Residue replacements in a minibinder against octanoyltransferase

Target octanoyltransferase: MSTLCKLAIVDWGNTSYAEAFNRQIQLVEQRLAGVVPDTLVFTEHNPVYTIGKRKDAAQNLLLNNEQLAKQGIEVFQTNRGGDITYHGPGQCVGYPIIDLNSKRDLHRYLRDLEEVIIRTLKRFGLNATRREGKTGIWIEDRKIAAIGVAVKRWVTYHGFALNVNNDLTPFSGIIPCGIPITEGKVTSLKQETSQAHDMEAVKTLLESEFAKTFVD

Starting binder: MIRRKDLRLGFDLRDPKTGEEVYIELDPGEPVEDALEEVRSVVPPAYAERADRAVREFFALADALER

All structures and binding effects described here were predicted computationally, and none was measured.

The first design put arginine in place of binder Glu20, glutamate in place of Val22 and lysine in place of Ile24. Glu20 had formed a salt bridge with target Arg111, while the other two touched target Leu106, Leu110 and Val149. Predicted binding was greatly reduced, and no reliable pose emerged. Repulsion from Arg111 and burial of charge in a hydrophobic patch may both have contributed.

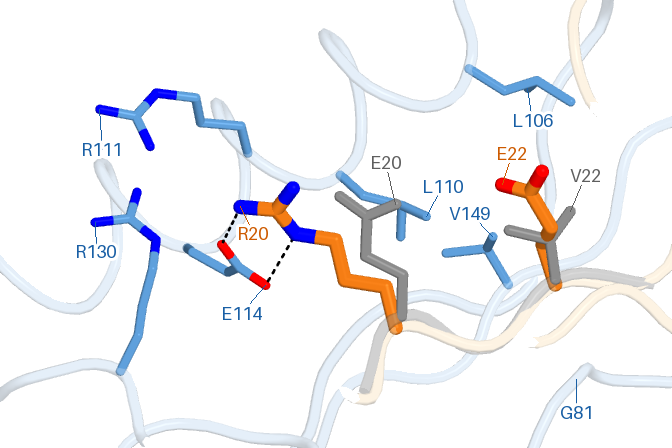
Arg20 and Glu22 are shown near target Leu110, Arg111 and Val149, with old side chains gray, new ones orange and target residues blue. These views use one predicted model apiece and draw its polar contacts as dashes; the text follows the consensus of the predictions, so the two can differ.

Histidine was next tried in place of Asp12, which lay against target Lys53 and hydrogen-bonded to the Arg54 backbone. The replacement was predicted to be neutral. Histidine also reached target Gly81 and Gly82, but binder Glu21 lost its backbone hydrogen bond to target Val149, possibly offsetting the gain.

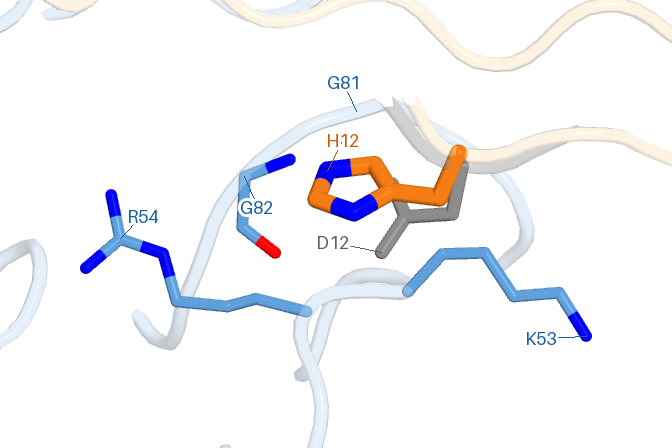
Histidine replaces Asp12 near target Lys53, Arg54 and Gly82.

The third design combined glutamine in place of Asp15, tryptophan in place of Glu25 and lysine in place of Glu38. Asp15 had grazed target His107, Glu25 had hydrogen-bonded to target Val151 and Tyr157, and Glu38 to the backbone of target Arg153 and Trp154. It was far inferior by the score and could not be placed with confidence. Added bulk and positive charge beside target Lys152 and Arg153 were plausible causes.

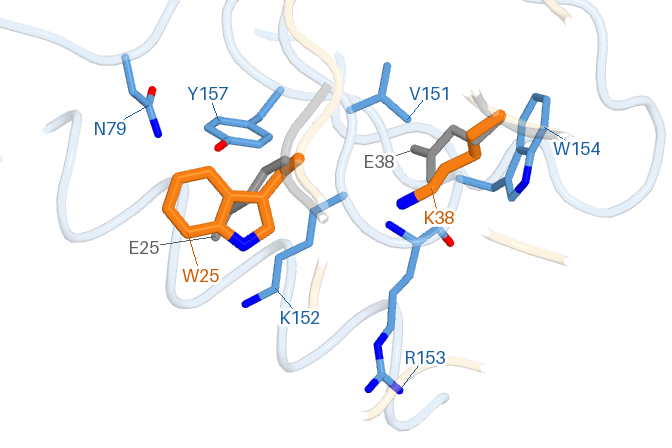
Trp25 and Lys38 appear with target Lys152, Arg153 and Trp154.

Leucine in place of Asp12, the neighbor of target Lys53 and Arg54, left predicted binding unchanged. Leucine still touched Lys53 but made no hydrogen bond to Arg54, suggesting that this bond was dispensable.

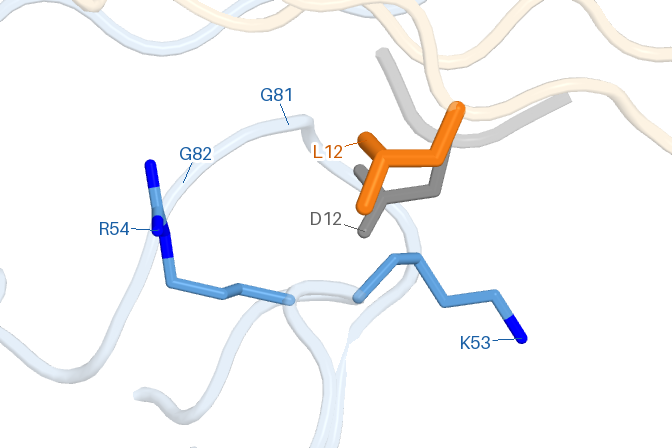
Leucine replaces Asp12 beside target Lys53 and Arg54.

Another design had histidine in place of both Asp15 and Tyr23, and leucine in place of Val22. Asp15 had been near target His107, Val22 against target Leu110 and Val149, and Tyr23 against target Lys53, Asn79, Arg80 and Ala150. The modelled interaction got weaker. Leu22 traded target Val149 for Leu106, His23 lost target Arg80, and binder Glu21 lost its backbone pairing, so the strand probably fitted less well.

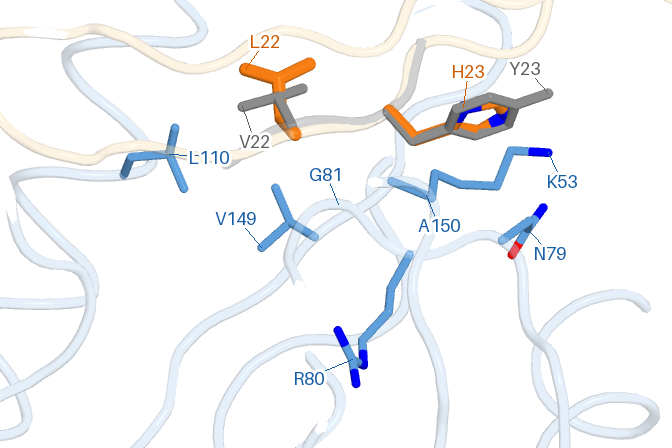
Leu22 and His23 are drawn with target Arg80, Leu110 and Val149.

Aspartate was then put in place of Glu20, a strand residue contacting target His107, Leu110 and Arg111. Predicted binding improved, and this became the working design. Asp20 kept the Leu110 contact and Arg111 salt bridge, but lost the His107 hydrogen bond and lay near the like charge of target Glu114. These contacts did not explain the gain.

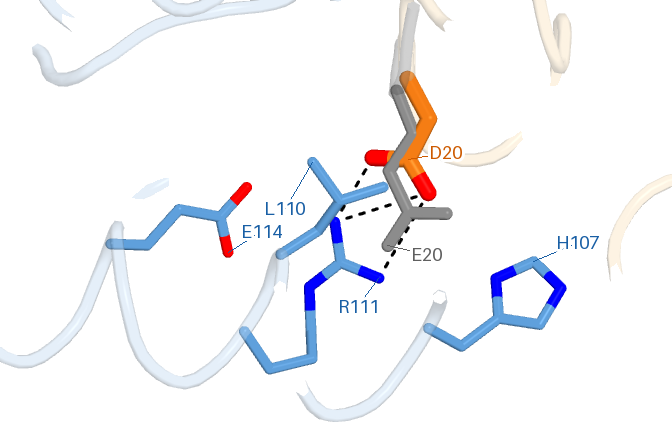
Aspartate replaces Glu20 among target His107, Leu110, Arg111 and Glu114.

The working design next received valine in place of Ile24, leucine in place of Glu38 and asparagine in place of Ser41. Ile24 had touched target Val151; on the helix, Glu38 had met target Val151, Arg153 and Trp154, and the Ser41 backbone had bonded to target His107. The combination was predicted to stabilize the complex, and all three replacements were carried forward. Val24 only grazed Val151, Leu38 rested on Val151 and Trp154, and Asn41 added contact with Trp154 and a hydrogen bond to the target Leu106 backbone. Better coverage of this hydrophobic surface may have helped, although no replacement was isolated.

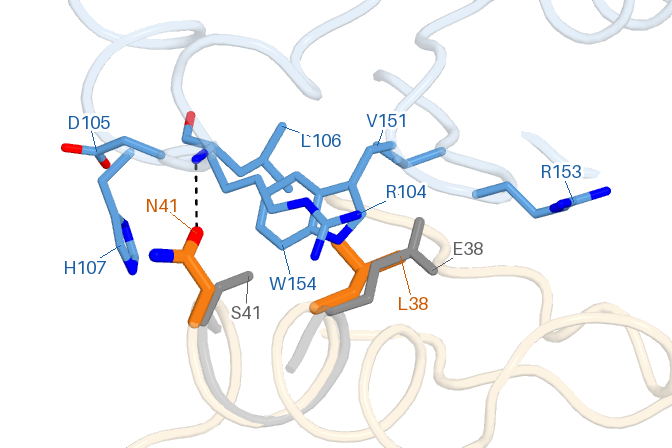
Leu38 and Asn41 appear with target Leu106, Val151 and Trp154.

Alanine was tried in place of Glu37, a helix residue that touched target Trp154 and formed a salt bridge with Arg104. Predicted binding was unchanged. Alanine scarcely reached either partner, implying that these contacts contributed little.

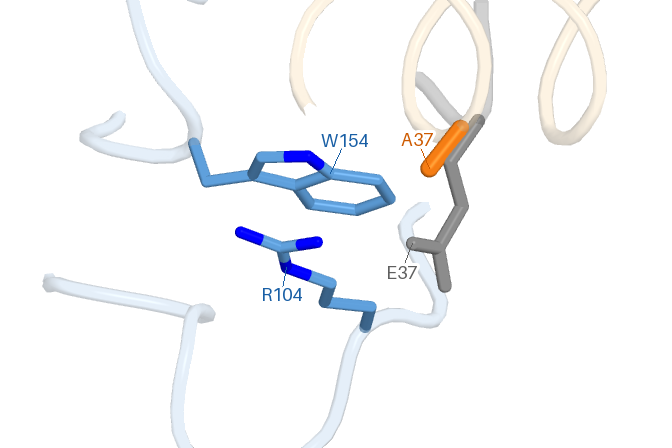
Alanine replaces Glu37 near target Arg104 and Trp154.

Glutamate in place of Asp34 lengthened the other helix residue paired with target Arg104. The predicted effect was neutral. The salt bridge persisted, so either acid apparently served.

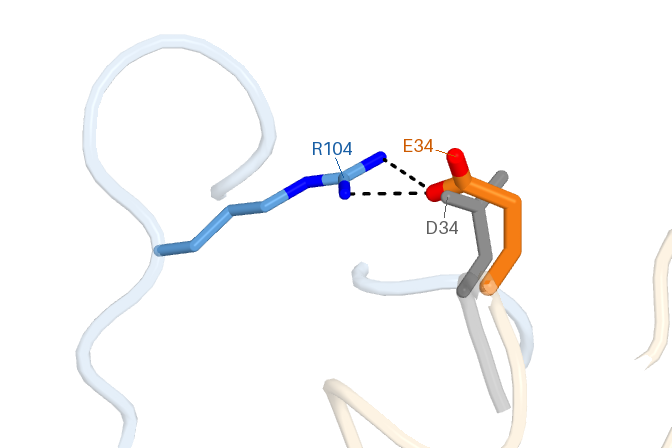
Glutamate replaces Asp34 beside target Arg104.

The next design carried histidine in place of Asp12, phenylalanine in place of Glu30 and glutamate in place of Leu38. On the target, these had touched Lys53 and Arg54, Arg153, and Val151 and Trp154, respectively. Predicted binding was reduced. His12 reached target Gly81 and Gly82, Phe30 stayed against Arg153, and Glu38 regained hydrogen bonds to the target backbone. Removing an acid beside arginine, or returning one to a hydrophobic surface, could have been responsible.

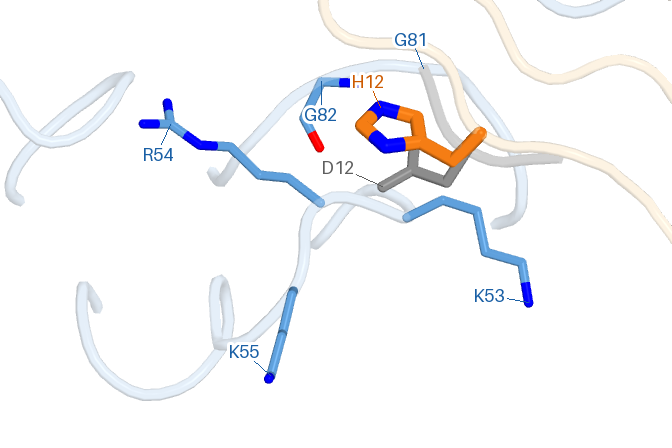
Histidine replaces Asp12 near target Lys53, Arg54 and Gly81.

Histidine in place of Asp12 and glutamate in place of Leu38 were then combined with alanine in place of Glu37, altering residues that faced target Lys53, Trp154 and Arg104. This design was inferior by the score. His12 again reached target Gly81, Ala37 made little contact, and Glu38 bonded to the target backbone but left Val151. Because the histidine and alanine had each been neutral alone, losing Leu38 was the likeliest cause.

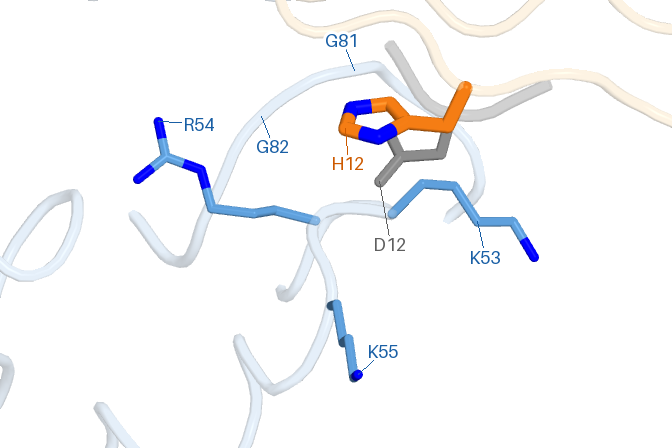
His12 is drawn with target Lys53, Arg54, Lys55 and Gly81.

A further design put leucine in place of Asp12, glutamine in place of Thr18 and arginine in place of Asn41. Asp12 had adjoined target Lys53, Thr18 had brushed the target loop around Gly133, and Asn41 had contacted target Leu106, His107 and Trp154. The set was predicted to be deleterious. Leu12 kept Lys53 and Gln18 remained peripheral, while Arg41 exchanged the Leu106 and His107 hydrogen bonds for one to the backbone of target Arg104. Bringing two arginines together may have been unfavorable.

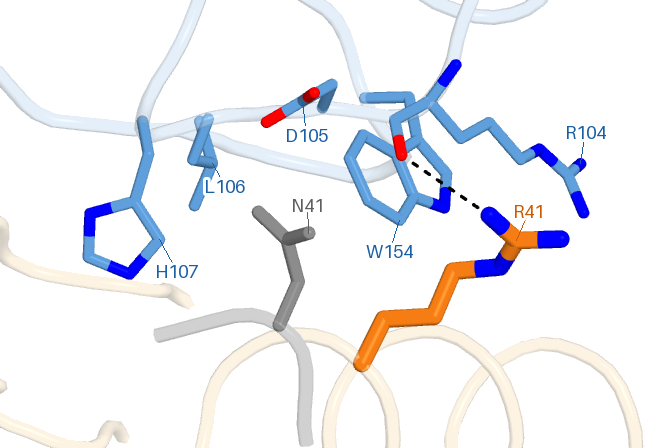
Arginine replaces Asn41 near target Arg104, Leu106 and Trp154.

With serine in place of Glu37, the partner of target Arg104 and Trp154, the modelled interaction was about as strong as before. Serine hydrogen-bonded to both, again suggesting that charge was unnecessary here.

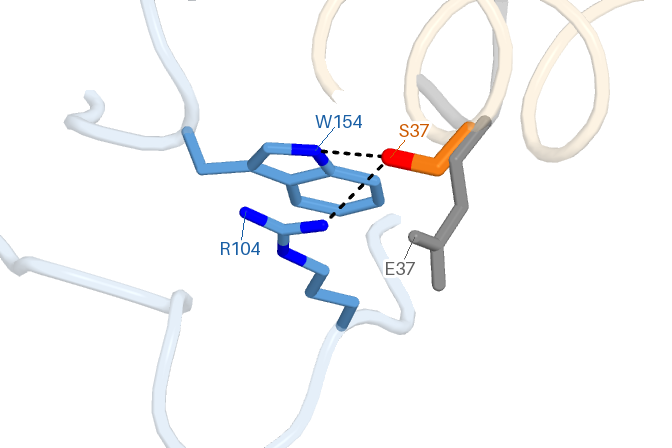
Serine replaces Glu37 beside target Arg104 and Trp154.

Glutamine in place of Asp12, alanine in place of Pro16 and histidine in place of Val22 came next. Asp12 had contacted target Lys53 and Arg54, Pro16 had grazed target Gly133, and Val22 now sat against target Leu106 and Val149. Predicted binding was sharply reduced. The new residues kept much the same neighbors, so contacts alone gave little explanation. A larger, polar ring may have suited the hydrophobic site poorly, and losing proline may have loosened the binder loop.

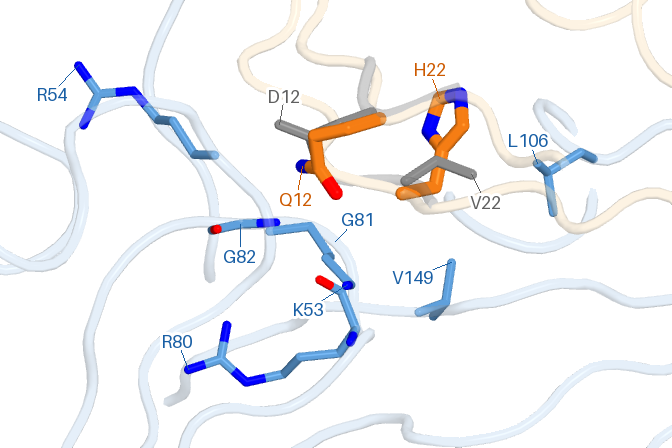
Gln12 and His22 appear with target Lys53, Arg54, Leu106 and Val149.

Leucine was put in place of Asn41, which hydrogen-bonded to the target Leu106 backbone. The design was equivalent by the score. Leucine lost that bond but kept contact with target Trp154 and the backbone bond to His107, which apparently sufficed.

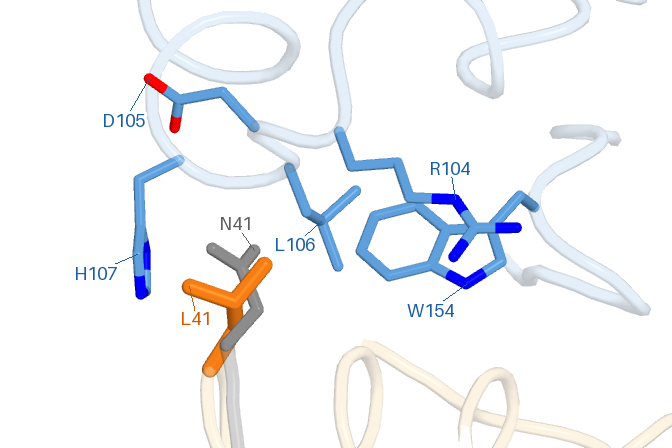
Leucine replaces Asn41 near target Leu106, His107 and Trp154.

Phenylalanine in place of Glu37, beside target Arg104 and Trp154, was predicted to destabilize the complex. The ring touched both without a salt bridge, and binder Asp27 shifted its contacts with target Lys152 and Arg153. Since alanine and serine were tolerated, bulk was a likelier cause than lost charge.

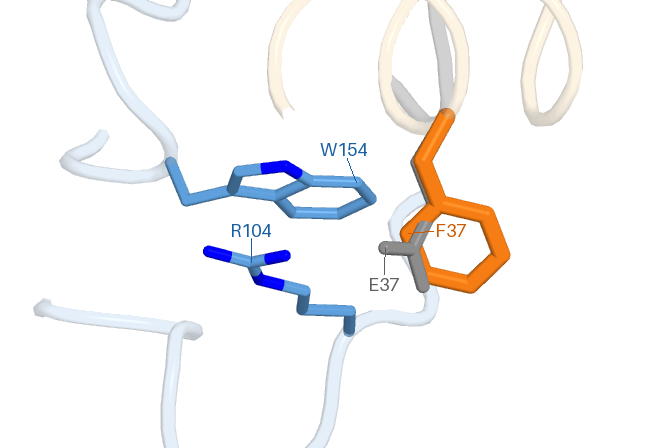
Phenylalanine replaces Glu37 next to target Arg104 and Trp154.

Methionine was tried in place of Tyr23, which lay against target Lys53, Asn79, Arg80 and Ala150. Predicted binding stayed about the same. Methionine preserved these contacts and the backbone pairing with target Val149 and Val151, suggesting that reach mattered more than aromaticity.

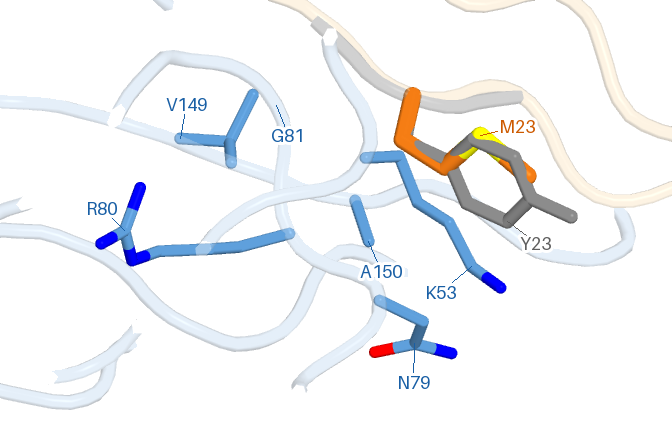
Methionine replaces Tyr23 among target Lys53, Asn79, Arg80 and Ala150.

The best design carried Asp20, Val24, Leu38 and Asn41. It was far superior to the starting binder by the score, and its interface was predicted with confidence.

Final binder: MIRRKDLRLGFDLRDPKTGDEVYVELDPGEPVEDALELVRNVVPPAYAERADRAVREFFALADALER

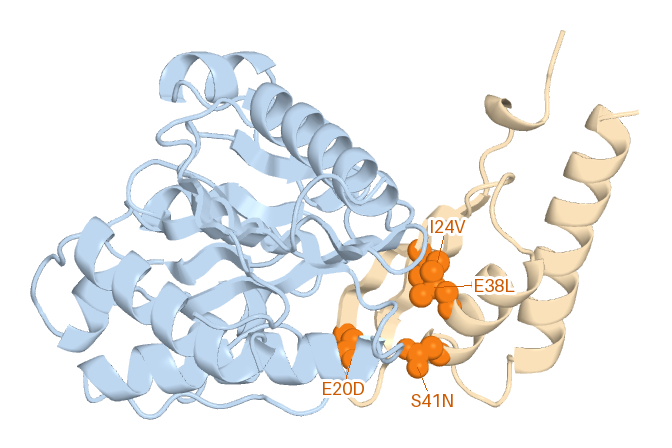
The final complex is shown with the target pale blue, the binder pale orange and the replaced side chains as orange spheres.

Overall, the predictions favored a binder strand whose backbone at positions 21, 23 and 25 paired with target Val149 and Val151. Along it, they favored aspartate at 20 beside target Arg111, a compact hydrophobic valine at 22, and tyrosine or methionine at 23. On the helix, the preferred arrangement had leucine at 38 against target Val151 and Trp154, asparagine or leucine at 41, and either acid at 34 facing target Arg104. Binder position 12 tolerated aspartate, histidine or leucine, and position 37 tolerated glutamate or a small residue.

The predictions disfavored a bulky aromatic ring at binder position 37. Less certainly, because the evidence came from combined replacements, they also disfavored larger or polar residues at 22, positive charge at 20, 24, 38 or 41, and loss of the acids at 25 and 30 that faced target Lys152 and Arg153.